# Reading a Helical Binder Against a Carboxypeptidase Regulatory-Like Domain

## The starting design and how it sits

The target is a carboxypeptidase regulatory-like domain-containing protein from Planctomycetota; the sequence may be one domain of it. The binder is a 91-residue minibinder with three helices. Every structure and every ranking here comes from computation; nothing has been measured in a laboratory.

Target sequence: MKGLAQKVLVCLMLSLSLTWFNGCGSGRPKLVKVSGQVFIDGQPLAAGVPGFIQVVPEGTRPATGNIDPQTGRFSLTTFEPGDGCVPGTHKVAIILRTMAGMESVSLIDEKYADPNSSGLTITVDKPTDSLRIDISGPLKRVQAAPISDDPNKF

Starting binder sequence: SKEEIESIVKQFEIIIELLKKIQKLLIRDGDNEEIKELARITNKIGYNLMKYVYKKLKNDDDLDDDEKEILIKAFKKWFHTYIVTETLLNQ

The two are predicted to dock like this:
């Protein structure tokens, strides 16, 4: 009756062996810590609505971050919070959406939400806390209550 | 009713906190189909709660302005979390 415990142990050892191969000598690329600020028409992106940034390297998963609704600041995460992104030149997407009624609407040009249409890139080779990303407006004005900006329309 | 509004806000808070945990898992292991399915289900639950709240805001004349503001605030906080989760699912 010990065969089940042995089968579980063999499965664990096989899993550990695969993990061992993946970790041996391959290593993750060294990340550089990256934080910065998004600007719209030269002003901080202070939309009152949180945004989201994606930085899309070739050959590894995107780095992402929340954009602060009052400051337009962000920090990038690839694997662990705030660890940054791989060095290089990368395409960028900026997502800034809210609800108007039952519809999701972008507060900025929809082109920015796709790294292949945004026209945005960053180049990073050292840690930075002052990465600047500039987008063009207008920033759409959002009522304090995006699904109830007219009470009679509910 | 005050109790109903508080219950709705609590449900959104639970959904948001679960989604934040799922986002961390998707960042670390975005190819894991079990984590992806959990993300889809949790986002669907949040979306269905949002539809209920939208109907309540639209049709319930008994809601005062303070109750509406509370619901809208909870809804806006959830919506960002929903969008982030959708974005991570599709990367």
């Amino acid at each position: 009756m010990k065969g089940l415990a042995q089968k579980v142990l063999v499965c664990l050892m096989l899993s550990l062996s695969l993990t061992w191969f993946n970790g041996c000598g391959s290593g993750r690329p060294k990340l550089v810590k990256v934080s910065g600020q998004v600007f719209i028409d030269g002003q901080p992106l202070a939309a009152g609505v949180p945004g989201f940034i994606q930085v899309v390297p070739e050959g590894t998963r995107p780095a992402t971050g929340n954009i602060d609704p009052q400051t337009g600041r962000f920090s990038l995460t690839t694997f662990e919070p705030g660890d940054g992104c791989v060095p290089g030149t990368h395409k960028v997407a900026i997502i800034l959406r809210t609800m108007a009624g039952m519809e999701s609407v972008s507060l900025i040009d929809e082109k920015y939400a796709d790294p292949n249409s945004s026209g945005l890139t960053i180049t990073v080779d050292k840690p930075t806390d002052s990465l600047r990303i500039d987008i063009s407006g207008p920033l759409k004005r959002v009522q304090a209550a995006p699904i109830s900006d007219d009470p009679n329309k509910f | 009713s005050k109790e109903e509004i508080e219950s709705i806000v609590k449900q959104f808070e639970i959904i948001i906190e679960l989604l934040k945990k799922i986002q961390k898992l998707l960042i670390r292991d975005g190819d894991n189909e079990e984590i992806k399915e959990l993300a889809r289900i949790t986002n669907k639950i949040g979306y269905n709660l949002m539809k209920y709240v939208y109907k309540k805001l639209k049709n319930d004349d008994d809601l005062d302005d303070d109750e509406k503001e509370i619901l809208i605030k909870a809804f806006k906080k959830w919506f960002h979390t929903y969008i982030v989760t959708e974005t991570l699912l599709n990367q």

In the modelled complex, helices 2 and 3 do most of the work. On helix 3, the binder's Phe79 lies against target Arg97, Thr98, Met99 and Ser104, while His80 hydrogen-bonds to Asn66 and to the backbone of Pro50. Val84 and Thr87 cover target Phe52. On helix 2, Met50, Tyr54, Leu57 and Lys58 line a greasy patch that includes target Met102 and Phe154. Helix 1 adds a backbone hydrogen bond from Ile27 to target Arg61.

Each candidate below changes the running best, which at first is this starting design.

## The centre of helix 3 and its neighbours

What happens with leucine in place of Phe79, the binder residue that touches target Arg97, Thr98, Met99 and Ser104?

Predicted affinity is much lower, and the running best stands. The model finds no trustworthy pose, so there are no new contacts to read. Leucine is nonpolar too, which suggests that the aromatic ring itself matters here.

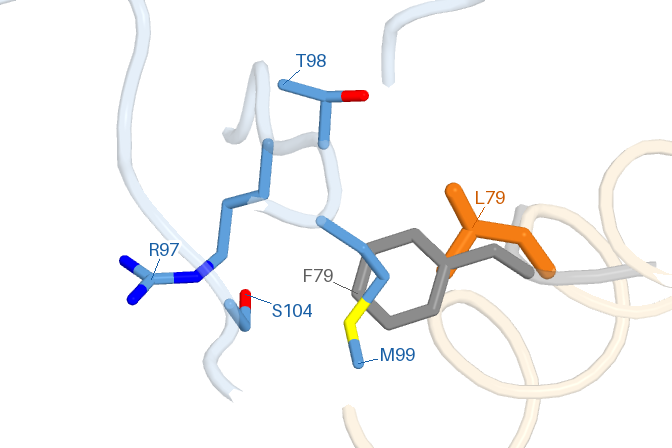
Leucine in place of Phe79, with the old side chain in gray, the new one in orange and target Arg97, Thr98, Met99 and Ser104 in blue. Throughout, dashed lines are the polar contacts of just the one model drawn; some don't hold up in repeat predictions, and the text doesn't count them.

Now two substitutions together: tyrosine in place of Lys58, which rests on target Phe154, and glutamine in place of His80, which contacts Pro50 and Gly51 and hydrogen-bonds to Asn66 and the Pro50 backbone. Does the pair help?

It does not: predicted affinity is much lower, so neither change is kept. Again the pose is unreliable. Losing histidine's particular shape and polarity may contribute, but the pair cannot show which substitution does the harm.

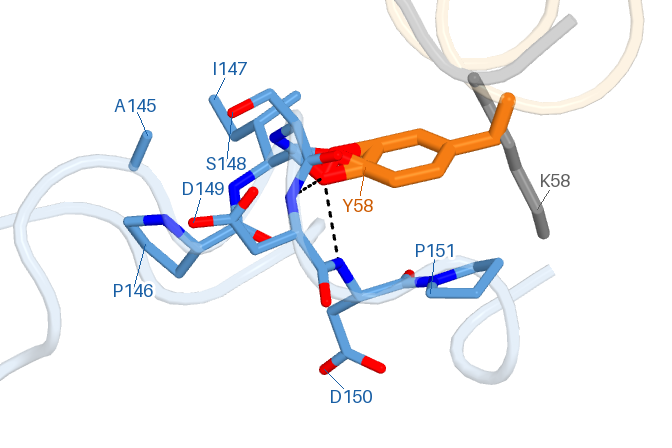
Tyrosine in place of Lys58, near target residues Ala145 to Pro151.

Could a slightly larger side chain serve at position 84? This candidate puts isoleucine in place of Val84, which covers target Phe52, and asparagine in place of Lys76, which only grazes target Ala144.

Much lower predicted affinity is the result, and the running best is unchanged. With no dependable pose, the contacts explain little. Isoleucine's extra bulk may crowd the site, though asparagine at 76 could equally be at fault.

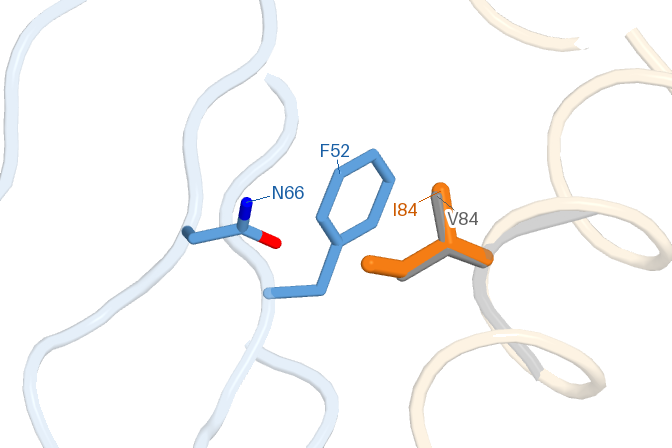
Isoleucine in place of Val84, laid onto the earlier design's pose, with target Phe52 and Asn66.

If an aromatic ring suits position 79, would a bigger one do? Here tryptophan comes in place of Phe79, with its four target contacts, and valine in place of Met50, which touches target Met99 and Met102.

The candidate is dropped, its predicted affinity much lower. No pose can be trusted. Tryptophan may be too large and valine too short, but the two effects are not separated.

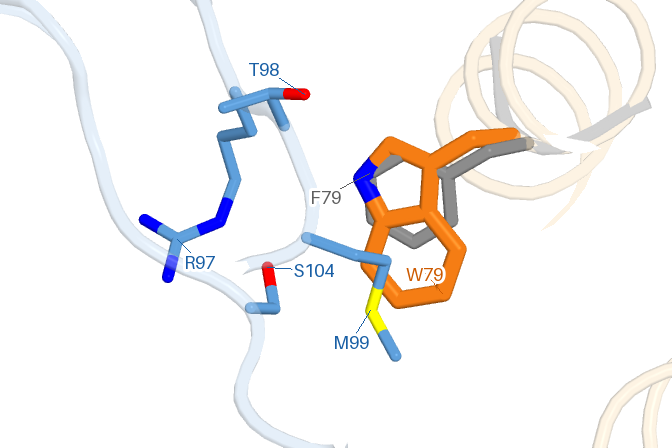
Tryptophan in place of Phe79, laid onto the earlier design's pose, with target Arg97, Thr98, Met99 and Ser104.

## The start of the helix 3 contact face

Phe75 barely meets target Met99. What does arginine in place of Phe75 do?

Predicted affinity is higher, and this candidate becomes the running best. The Arg75 side chain hydrogen-bonds to the backbone of target Gly101. Elsewhere, Ile72 now touches target Phe154 and Ile83 touches Arg97. A likely reason is that arginine can form a hydrogen bond that phenylalanine's side chain cannot.

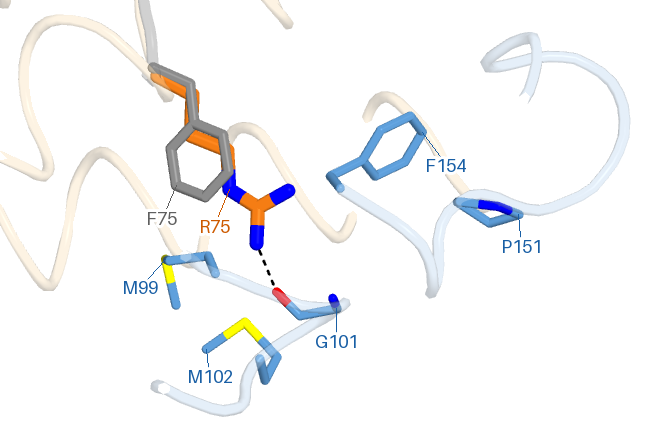
Arginine in place of Phe75, with the old binder laid onto the new pose and target Met99, Gly101, Met102, Pro151 and Phe154.

Next come methionine in place of Glu34, on helix 2, and histidine in place of Lys76, on helix 3. Neither old residue holds a steady target contact in the running best. Can such a pair matter?

Yes: predicted affinity is higher, and both substitutions are carried forward. The pose shifts, His76 lightly touches target Thr98 and Met99, and Met34 still has no steady contact. These contacts are too faint to explain the gain or to divide the credit.

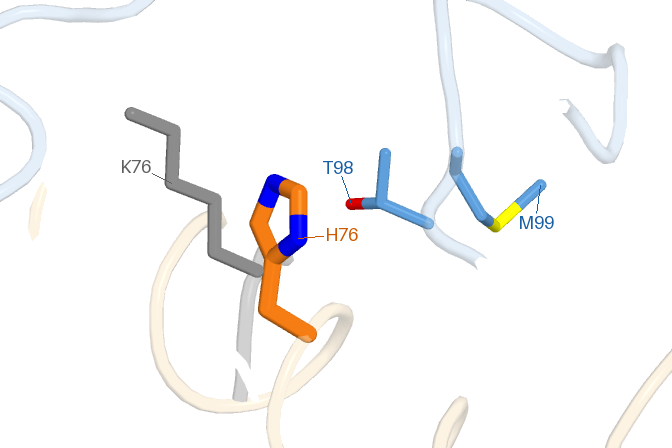
Histidine in place of Lys76, with target Thr98 and Met99.

## The first loop, and residues beside the contact face

Asp29 sits in the loop after helix 1, just within reach of target Arg61. What follows from methionine in place of Asp29?

Predicted affinity is lower, so aspartate stays. Met29 grazes Arg61 much as Asp29 did, while Ile72 loses its contact with target Ile147. Removing a negative charge near a positive arginine may be part of the cost.

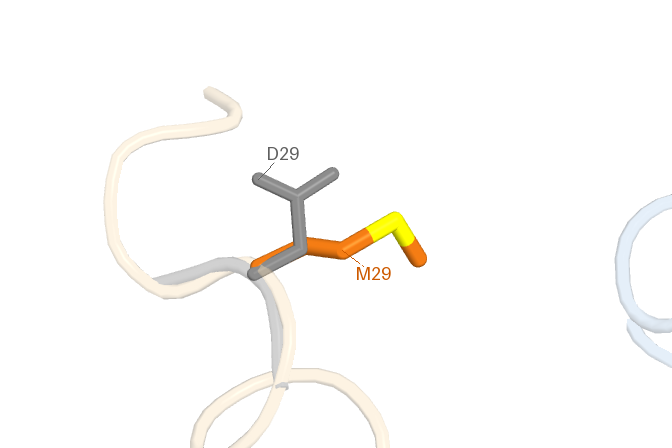
Methionine in place of Asp29, where no target residue is close enough to be drawn.

Consider isoleucine in place of Gln11, which has no steady target contact, together with lysine in place of Trp78, which brushes target Met99. Is this edge of the binder free to change?

Apparently not, at least for this pair: predicted affinity is much lower, and the running best remains. The pose shifts. Arg75 and His80 lose their hydrogen bonds to the target backbone, and Thr87 trades Gln54 for Ile95. Swapping a large aromatic for a charged side chain near Met99 may hurt, but Gln11 changed as well.

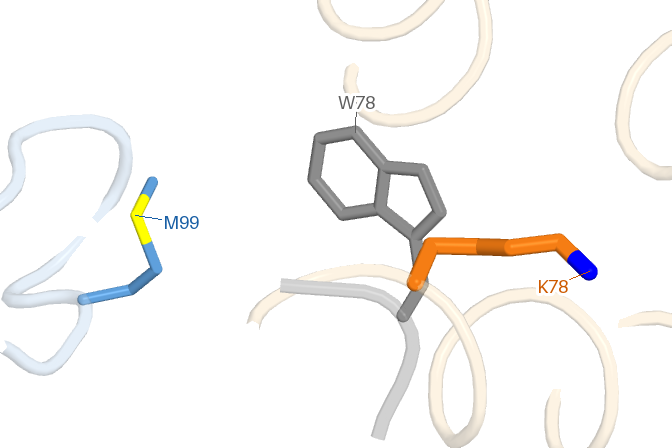
Lysine in place of Trp78, with target Met99.

Proline often disturbs a helix. What, then, of proline in place of Thr81, a helix 3 residue with no steady target contact?

Here predicted affinity is higher, and proline joins the running best. Pro81 makes no steady target contact either, so the contacts do not account for the improvement.

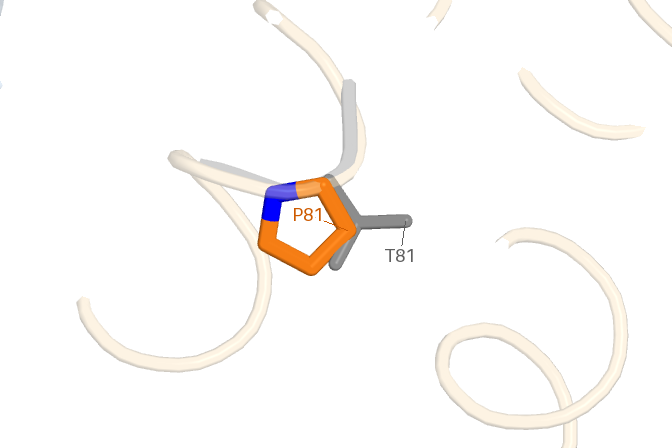
Proline in place of Thr81, where no target residue is close enough to be drawn.

## Positions 79, 80 and 84

Two neighbours change at once: glutamine in place of Phe79, which still has its four target contacts, and leucine in place of His80, which now hydrogen-bonds to the backbones of Pro50 and Gly51 as well as to Asn66. Can the site absorb both?

Predicted affinity is lower, and neither substitution is kept. In a different pose, Gln79 reaches only Met99, and Leu80 touches Pro50 and Asn66. Leucine's side chain cannot hydrogen-bond, which may explain part of the loss; the rest may lie at position 79.

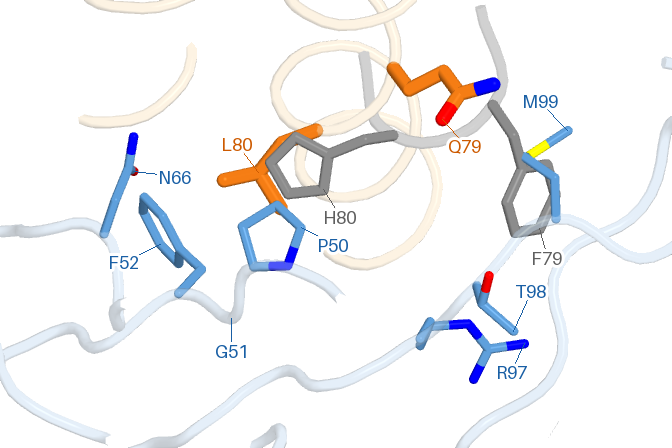
Leucine in place of His80 and glutamine in place of Phe79, with target Pro50, Gly51, Phe52, Asn66, Arg97, Thr98 and Met99.

And a small polar residue alone, asparagine in place of Phe79, where the ring covers Arg97, Thr98, Met99 and Ser104?

The running best survives again, as predicted affinity is much lower. Asn79 keeps only Met99. The pose shifts: Tyr47 gains a hydrogen bond to the Met102 backbone, but Arg75 and His76 leave Met99, and His80 loses its bond to the Pro50 backbone. Asparagine is probably too small and polar to replace the ring.

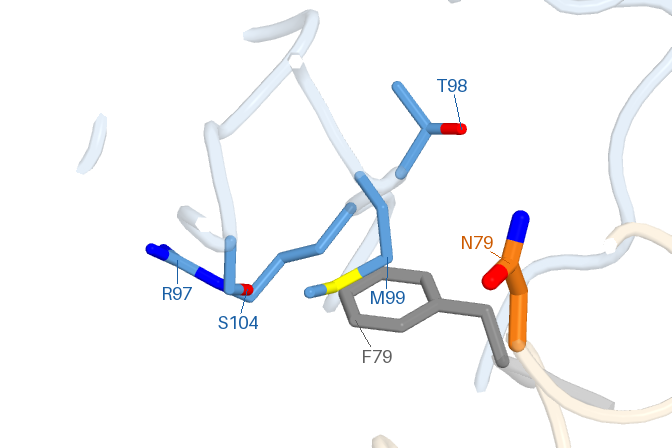
Asparagine in place of Phe79, with target Arg97, Thr98, Met99 and Ser104.

Val84 lies against target Phe52. Does asparagine in place of Val84 keep that contact useful?

No, predicted affinity is much lower and valine is retained. The pose is not reliable enough to show what Asn84 touches. A polar side chain is likely a poor partner for phenylalanine's nonpolar ring.

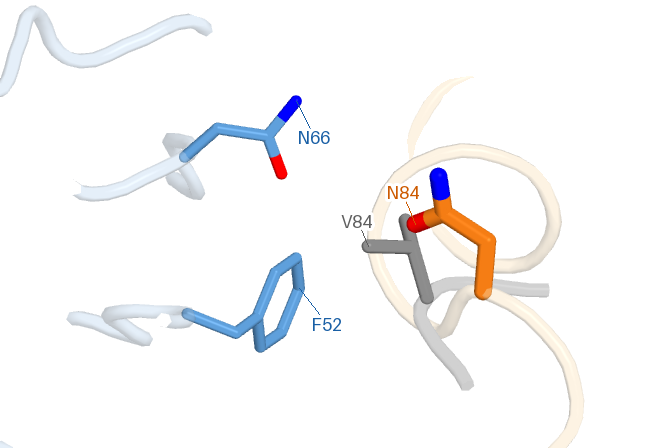
Asparagine in place of Val84, with target Phe52 and Asn66.

## Around the rim and along helices 1 and 2

Lys68, on helix 3, has no steady target contact. Does arginine in place of Lys68 change anything?

Predicted affinity is essentially unchanged, so the running best stays as it is. The pose shifts, yet Arg68 makes no steady contact either. Both side chains are positively charged, which fits the flat result.

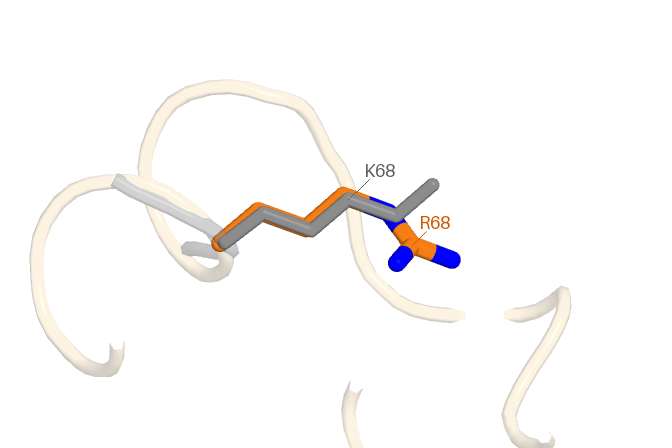
Arginine in place of Lys68, with the old binder laid onto the new pose and no target residue close enough to be drawn.

On helix 2, Tyr54 touches target Gly101, Met102 and Phe154. Would isoleucine in place of Tyr54 be enough?

It falls short: predicted affinity is lower, and tyrosine stays. Ile54 holds only Met102, and Met50 loses its own contact there. Isoleucine is smaller and has no ring, so it probably covers less of the patch.

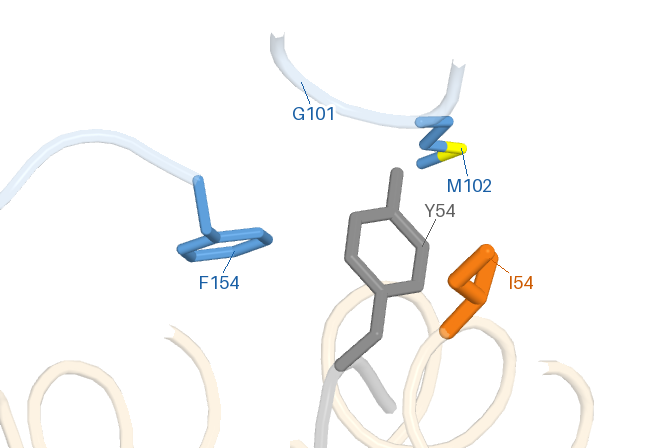
Isoleucine in place of Tyr54, with target Gly101, Met102 and Phe154.

Take serine in place of Met50, which touches target Met99 and Met102, and methionine in place of Arg75, which touches Met99 and hydrogen-bonds to the Gly101 backbone. What is left?

Predicted affinity is much lower, and both old residues are kept. No pose is dependable. Serine loses nonpolar bulk and methionine loses a charge, and either could be responsible.

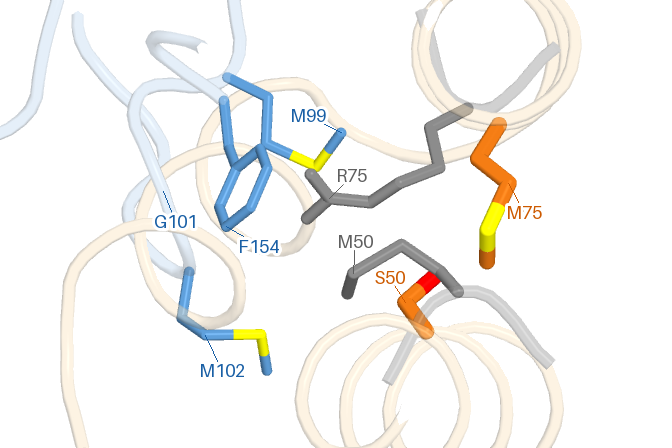
Methionine in place of Arg75 and serine in place of Met50, laid onto the earlier design's pose, with target Met99, Gly101, Met102 and Phe154.

Finally, valine replaces Ile27, which touches target Phe79 and hydrogen-bonds through its backbone to Arg61, while arginine comes in place of the binder's Phe79, with its usual four contacts. Does a long, charged side chain work there?

Predicted affinity is lower, and the running best holds. Arg79 hydrogen-bonds to Thr98 but otherwise keeps only Met99. Val27 moves to Pro62 and Thr64, and Met50, Arg75 and His76 all leave Met99. One hydrogen bond probably does not repay the lost aromatic ring, though Ile27 changed too.

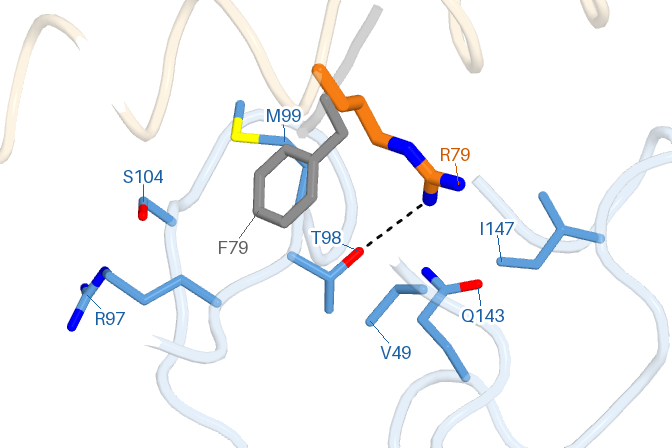
Arginine in place of Phe79, with target Val49, Arg97, Thr98, Met99, Ser104, Gln143 and Ile147.

## The design that comes through

The overall best carries Met34, Arg75, His76 and Pro81, and its predicted affinity is much higher than that of the starting design.

Final binder sequence: SKEEIESIVKQFEIIIELLKKIQKLLIRDGDNEMIKELARITNKIGYNLMKYVYKKLKNDDDLDDDEKEILIKARHKWFHPYIVTETLLNQ

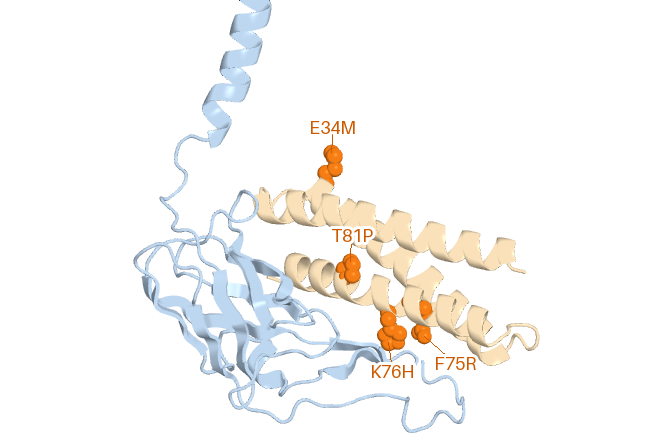
The whole final complex, with the target in pale blue, the binder in pale orange and the side chains that differ from the start as orange spheres.

## What this target wants from a binder

The predictions favor phenylalanine at position 79, set against Arg97, Thr98, Met99 and Ser104. Leucine and asparagine each fail alone, and tryptophan, glutamine and arginine fail in company. Position 84 favors valine against Phe52; asparagine is clearly poor, while isoleucine was tried only in a pair. Tyrosine at 54 suits the patch of Gly101, Met102 and Phe154 better than isoleucine does.

Arginine at 75 is favored over phenylalanine, probably for its bond to the Gly101 backbone. Keeping His80 for its hydrogen bonds and Met50 for its nonpolar contacts looks prudent, but every test of them included a second change. Aspartate at 29 is worth keeping near Arg61.

What to avoid, then, is trading the central nonpolar side chains for polar ones, or assuming that any greasy residue will fill an aromatic's place. Positions 34, 76 and 81 add a caution: changes with little or no direct contact can accompany a predicted gain that the contacts do not explain.